# Reading a Binder Interface, One Substitution at a Time

The target was a DUF4440 domain-containing protein from Hyphomonadaceae; DUF marks a family whose function was unknown when it was named. Target sequence: MKTYKTGLAGGLAALTLAGCVAIDATDVQLHAAPTMSAAEAAALVQARNDDFEALFAAKDAAGLASQMYTKDGRIVPPDAPDQVGHEAIAAYWTGAMTVLGSVDLKTVEAVPAGETHISERTHVTLYAEDGTAIGGGKAVILWTLEDGVWKMQWDSWNDGPVE

The binder was an 80-residue helical miniprotein. Starting template: SSRRRRRLIRRLIRLARRYIAEGASSEEFIKALFDAIDDFDDDDDDDDDARALRRLLRRLRRKPRSMPSIILALIAALNS

The predicted pose of the binder on its target:
Amino acid sequence: MKTYKTGLAGGLAALTLAGCVAIDATDVQLHAAPTMSAAEAAALVQARNDDFEALFAAKDAAGLASQMYTKDGRIVPPDAPDQVGHEAIAAYWTGAMTVLGSVDLKTVEAVPAGETHISERTHVTLYAEDGTAIGGGKAVILWTLEDGVWKMQWDSWNDGPVE
Amino acid sequence: SSRRRRRLIRRLIRLARRYIAEGASSEEFIKALFDAIDDFDDDDDDDDDARALRRLLRRLRRKPRSMPSIILALIAALNS
């Protein structure tokens, strides 16, 4: 119920104004910030993983870096140096795309943290150009909300096994 | 030099594509990588990139790894 009426003013007696704006109490948000459910978070990051897969298949390394990673995004690979920022990340995936045809990123679990962060467990399958599965691994991804878009801040993985 | 590094990278990628297409084992691939680095470094230069790559390959050889795991580690190391 909203109220805004001029009719209660005091100088106005308010503006017990017949036209007062009523505040609609049913529109009052909870004082605690709403959080998404784990199922909602998993669906959301799976959709973003689908975006990653499409950009990878299109061999769009620059788009992959800018659309999937935050400005300070970090790839944390096993046995190799971290790749930090869009320039390094694009160069990294450019190299990977010369030997990999596609990737499959399956969201196993997602844990929301407030309204701006999601932690994800991911299973990875790597494919050659001819569609043969040639490797895989498991990842823990920190997703964050950057300018209204969910992007990876930390992209960390190892070679598995998943079980 | 940066020209030598680019030649090395291109050679390693070409080798990776061939070994993936042939379905070769990771052990065969690592051995071929060592041979390619040795051929590249055959002119008596003490090449820092070749030395760093040999150290990486010795570390990667310590346990079983998939072909793409090796390739991604090489890419990350050379990207630095």

The site on the target combined two kinds of surface. Helical residues A88, A91, Y92, G95, A96, T98 and V99, with strand residues L126, I134 and W157, offered a mostly nonpolar face. Around it lay loops containing P81, Q83 and two acids, D79 and D159. The binder met this surface mainly with its first and last helices, helped by helix 3 and the loop after it. Structures and binding verdicts alike were computed from predicted models, not measured.

Each mutant below carried one substitution and was compared with the template, meaning the best design so far.

## 1. S to A at position 69

S69 sat in the binder's helix 4, where it hydrogen-bonded to target D159 and rested against it.

The S69A variant's binding to the target was predicted to outperform the template's, so A69 was carried forward. A69 still lay against D159, but the hydrogen bond was gone. The contacts alone don't explain a gain from losing a bond. One possible reason is that alanine has no polar group to strip of water on binding.

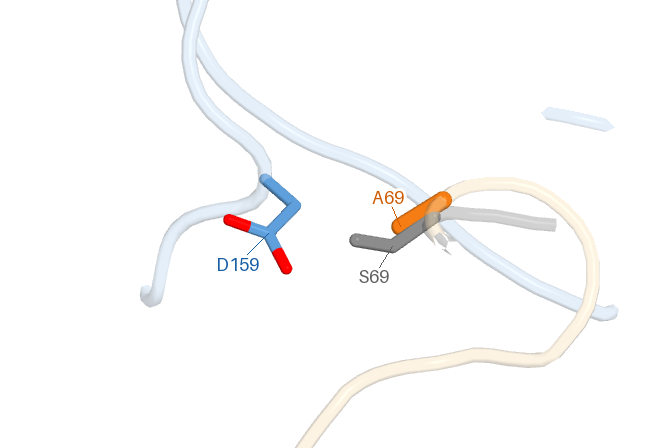
Close-up of S69A near target residue D159, with the old side chain gray, the new one orange and the target blue. The close-ups each come from a single predicted structure, whose polar contacts are dashed; the discussion ignores those that don't recur across predictions.

## 2. I to F at position 71

I71, also in helix 4, made only slight contact with target V99.

With I71F, the binder was predicted to hold the target more firmly, and F71 joined the template. The new ring settled against V99, and binder I13 gained contact with target T98. In exchange, I75 lost its contact with Y92, and A76 lost its side-chain contact with Q83. The likely benefit was the larger nonpolar surface that phenylalanine offered to V99.

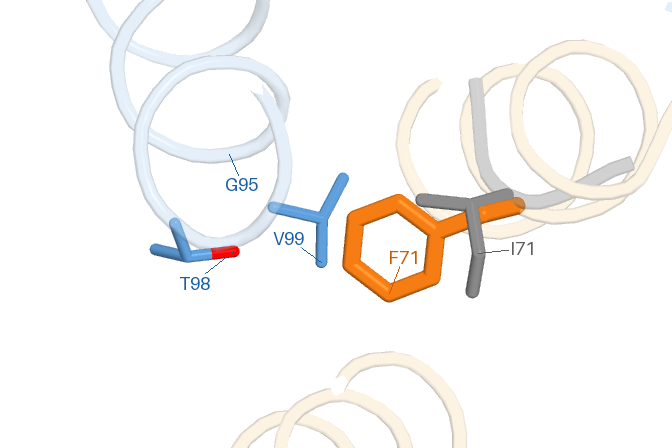
Close-up of I71F with target residues G95, T98 and V99.

## 3. L to N at position 56

L56 belonged to helix 3 and grazed target D79.

As far as binding the target went, L56N was detrimental by prediction, and the template stayed as it was. N56 had no steady contact with the target. Nearby, R59 gained a salt bridge with D79 and A73 moved against the same acid, while A69 lost D159 and L72 lost W157. With gains and losses mixed, the contacts don't settle the cause; swapping a nonpolar side chain for a polar one may have disturbed the helix's surroundings.

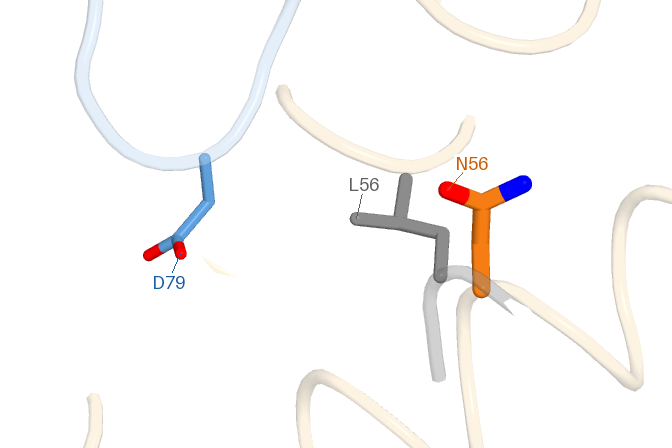
Close-up of L56N with target residue D79.

## 4. A to L at position 16

A16 sat in helix 1, its small side chain just reaching target V99.

The model said A16L greatly weakened the interface with the target, so alanine was kept. L16 did make fuller contact with V99, which shows that an added nonpolar contact need not improve predicted binding. Leucine's extra bulk probably crowded a place that suited a small residue.

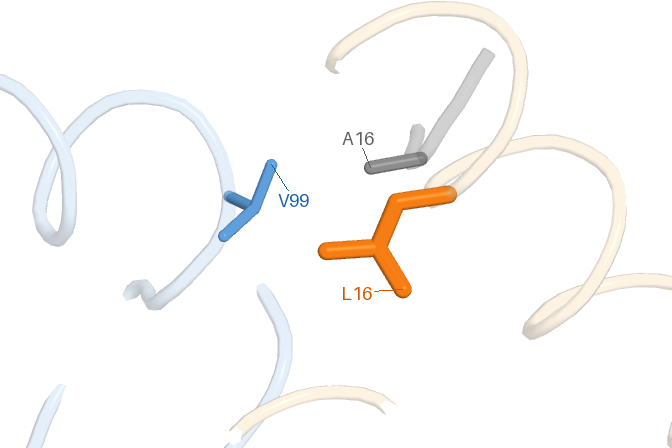
Close-up of A16L with target residue V99.

## 5. R to D at position 17

R17, in helix 1, used its side chain to hydrogen-bond to the backbone of target T98.

The R17D variant's binding to the target was predicted to underperform the template's by a wide margin, and R17 stayed. The model no longer placed the binder reliably, so the contacts of D17 can't be read. Aspartate is shorter than arginine and carries the opposite charge, and either change could have contributed.

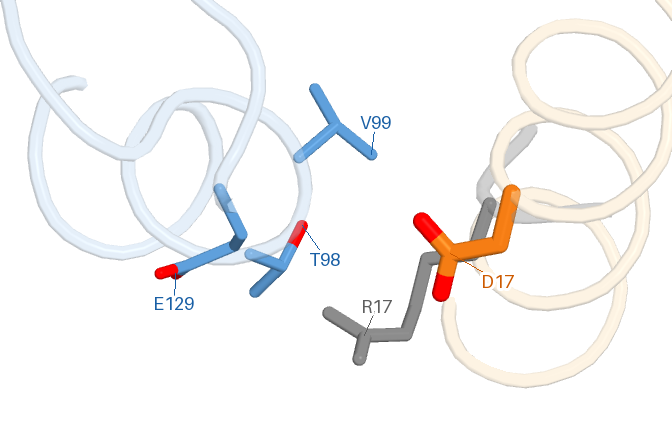
Close-up of R17D with target residues T98, V99 and E129.

## 6. A to W at position 76

A76 lay in helix 4 against target Y92, and its backbone hydrogen-bonded to target Q83.

With A76W, the binder was predicted to hold the target far less firmly, and the substitution was dropped. Again the model gave no dependable placement, so no new contacts can be described. Tryptophan is much larger than alanine, and the likeliest problem was too little room beside Y92 and Q83.

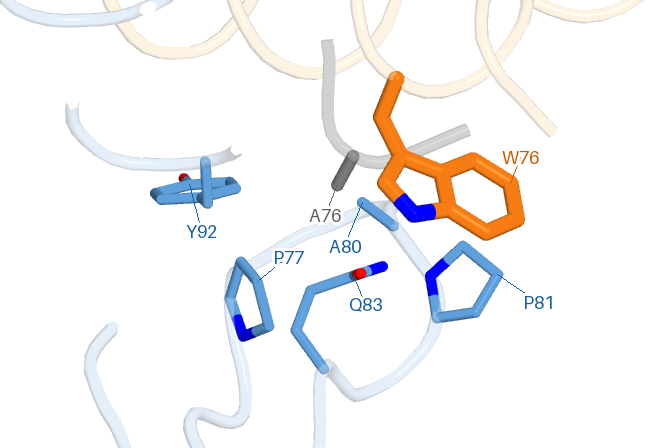
Close-up of A76W with target residues P77, A80, P81, Q83 and Y92.

## 7. I to A at position 13

I13, in helix 1, rested against target T98, a contact that had appeared when F71 entered the template.

As far as binding the target went, I13A was beneficial by prediction, and A13 was carried forward. A13 itself made only light contact with T98 and V99. Elsewhere, R17 gained contact with V99, I75 regained Y92, and N79 hydrogen-bonded to the backbone of A88. P68 lost L126, and L72 lost Y92. The smaller side chain may have let its neighbors settle better, though the model shows only the rearrangement, not its cause.

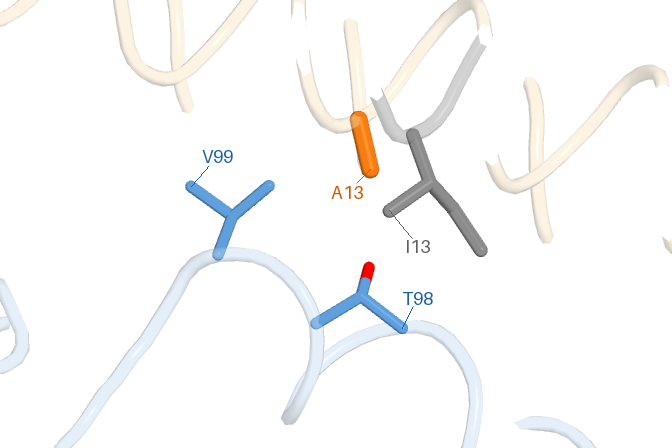
Close-up of I13A with target residues T98 and V99.

## 8. R to K at position 58

R58, in helix 3, had no steady contact with the target.

The model said R58K left the interface with the target intact, and the template did not change. K58 had no steady contact either. The result fits a position away from the interface, where one positively charged residue replaced another.

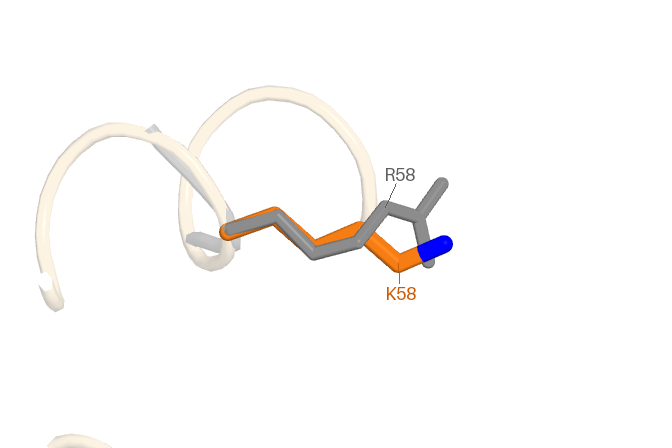
Close-up of R58K, with no target residue near enough to be drawn.

## 9. R to K at position 65

R65 sat in the loop before helix 4 and formed salt bridges with target D79 and D159.

The R65K variant's binding to the target was predicted to parallel the template's, so R65 was retained. K65 kept both salt bridges, although A69 lost its contact with D159. Positive charge was probably what mattered here, and lysine supplied it as well as arginine did.

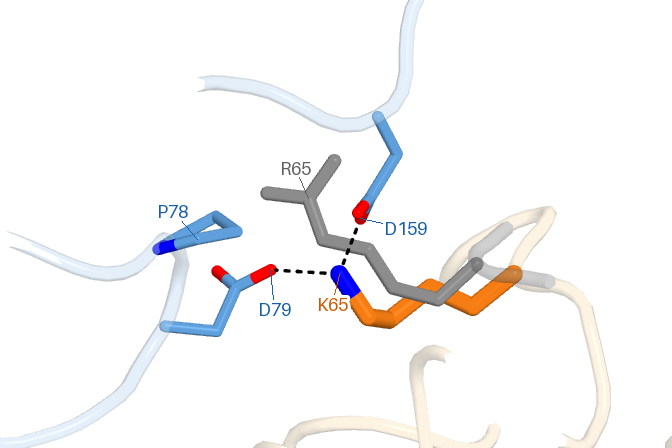
Close-up of R65K with target residues P78, D79 and D159.

## 10. I to T at position 75

I75, in helix 4, lay against target Y92 and G95.

With I75T, the binder was predicted to hold the target far less firmly, and isoleucine stayed. T75 had no steady contact with the target. The hydrogen bonds from A76's backbone and N79 to Q83 also disappeared, as did A69's contact with D159. New contacts from R17 to T98, R59 to D79 and P68 to L100 did not make up for this. Threonine is smaller and more polar than isoleucine, so it was probably a poorer partner for Y92.

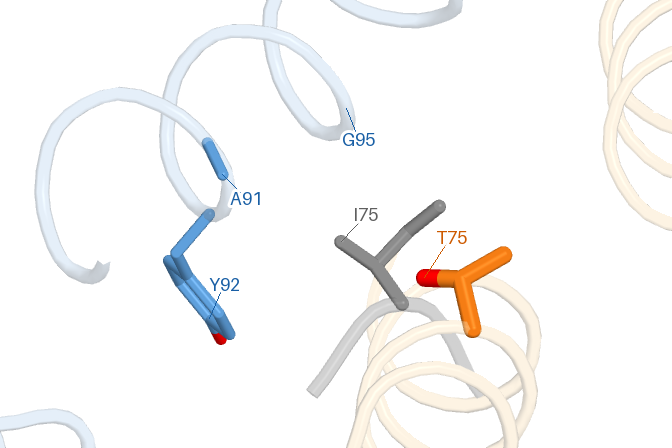
Close-up of I75T with target residues A91, Y92 and G95.

## 11. R to Q at position 17

By now R17 both hydrogen-bonded to the backbone of T98 and lay along target V99.

As far as binding the target went, R17Q was strongly detrimental by prediction, and the template was unchanged. Q17 kept the hydrogen bond to T98 but lost V99. Glutamine is polar like arginine, but shorter and uncharged, so the hydrogen bond alone was evidently not enough in the model.

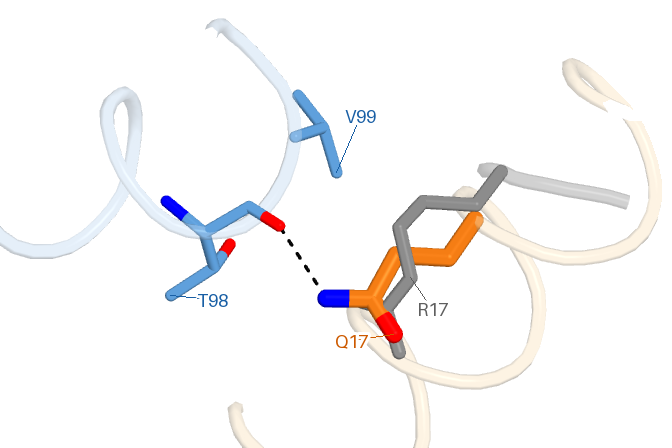
Close-up of R17Q with target residues T98 and V99.

## 12. F to R at position 71

F71 lay against target V99.

The model said F71R greatly weakened the interface with the target, and phenylalanine stayed. The binder could not be placed with confidence, leaving no contacts to interpret. A charged side chain was probably a poor match for nonpolar V99.

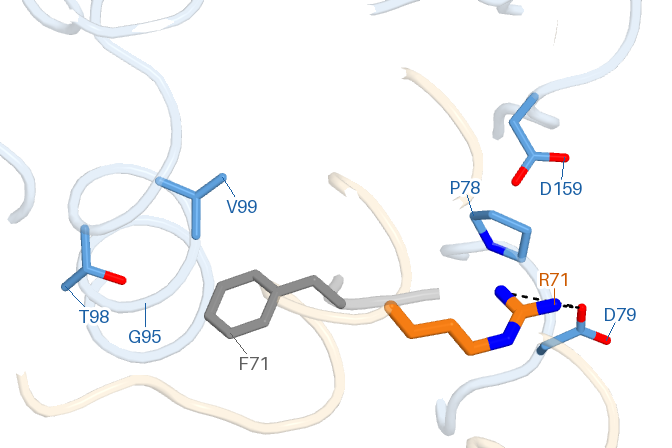
Close-up of F71R with target residues P78, D79, G95, T98, V99 and D159.

## 13. S to M at position 80

S80, the binder's last residue, touched target P81.

The S80M variant's binding to the target was predicted to parallel the template's, and serine was kept. M80 touched P81 too. Methionine's longer, nonpolar side chain brought no new contact, which may be why it made little difference.

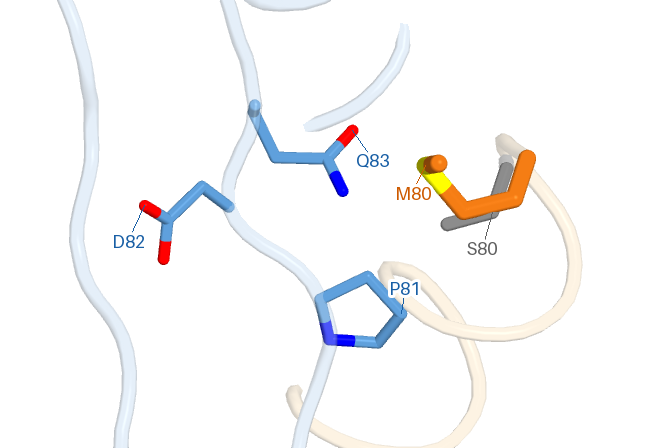
Close-up of S80M with target residues P81, D82 and Q83.

## 14. R to N at position 17

R17 still held the backbone of T98 and lay along V99.

With R17N, the binder was predicted to hold the target less firmly, and arginine remained. N17 kept both of those contacts, and R59 even gained a salt bridge with D79, so the listed contacts don't explain the loss. N17, like Q17 and D17, lacked arginine's positive charge, which may be the common thread.

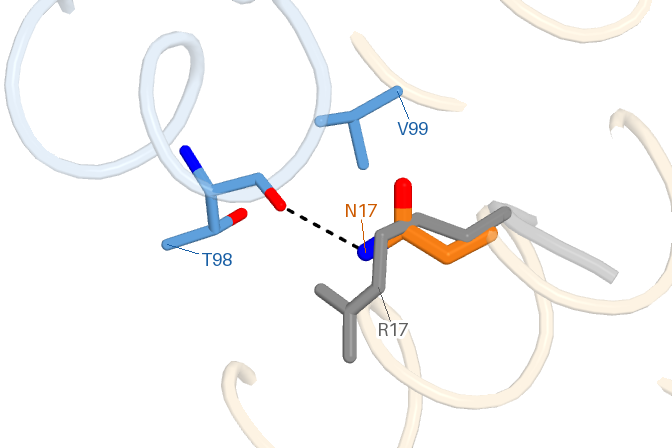
Close-up of R17N with target residues T98 and V99.

## 15. F to I at position 71

This substitution restored the original residue at position 71, now alongside A69 and A13. F71 lay against target V99.

As far as binding the target went, F71I was strongly detrimental by prediction, so F71 was kept. I71 still met V99, but R17 lost its contact there. Isoleucine is nonpolar too, so the likely difference was the phenylalanine's larger aromatic surface.

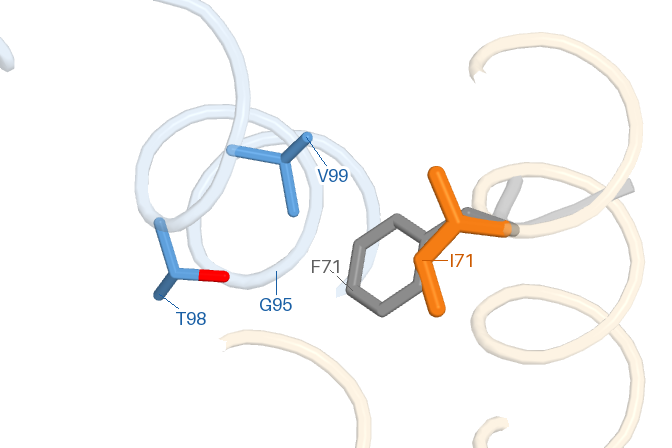
Close-up of F71I with target residues G95, T98 and V99.

## The final design

The best design was the mutant from trial 7, which combined S69A, I71F and I13A. Final sequence: SSRRRRRLIRRLARLARRYIAEGASSEEFIKALFDAIDDFDDDDDDDDDARALRRLLRRLRRKPRSMPAIFLALIAALNS

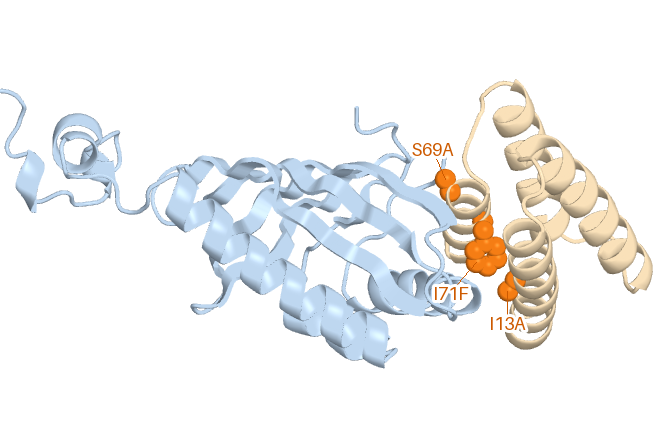
The whole final complex, with the target pale blue, the binder pale orange and the side chains that differ from the start shown as orange spheres.

It was predicted to bind far better than the starting design, with a confidently modelled interface. Whether it binds in reality is unknown.

## What this target wants from a binder

Against the nonpolar helical face, the predictions favor phenylalanine at 71, facing V99; both isoleucine and arginine were worse there. They favor isoleucine over threonine at 75, beside Y92 and G95. At 17, near T98 and V99, they favor arginine over aspartate, glutamine and asparagine, even where its hydrogen bond could be kept.

Small residues suit the tight places. Alanine was favored over leucine at 16 and over tryptophan at 76, and replacing isoleucine with alanine at 13 helped as well. At 69, beside D159, alanine was favored over serine, though the reason is unsettled.

Near the acids D79 and D159, position 65 wants a positive charge, and arginine and lysine served equally. Leucine was favored over asparagine at 56, for unclear reasons, while 58 and 80 tolerated the one change tried at each.

The things to avoid are bulk where the binder fits closely, polar or charged side chains against V99 and Y92, and loss of the positive charge at 17. A new contact is not proof of a gain: L16 added one and was still predicted to be far worse.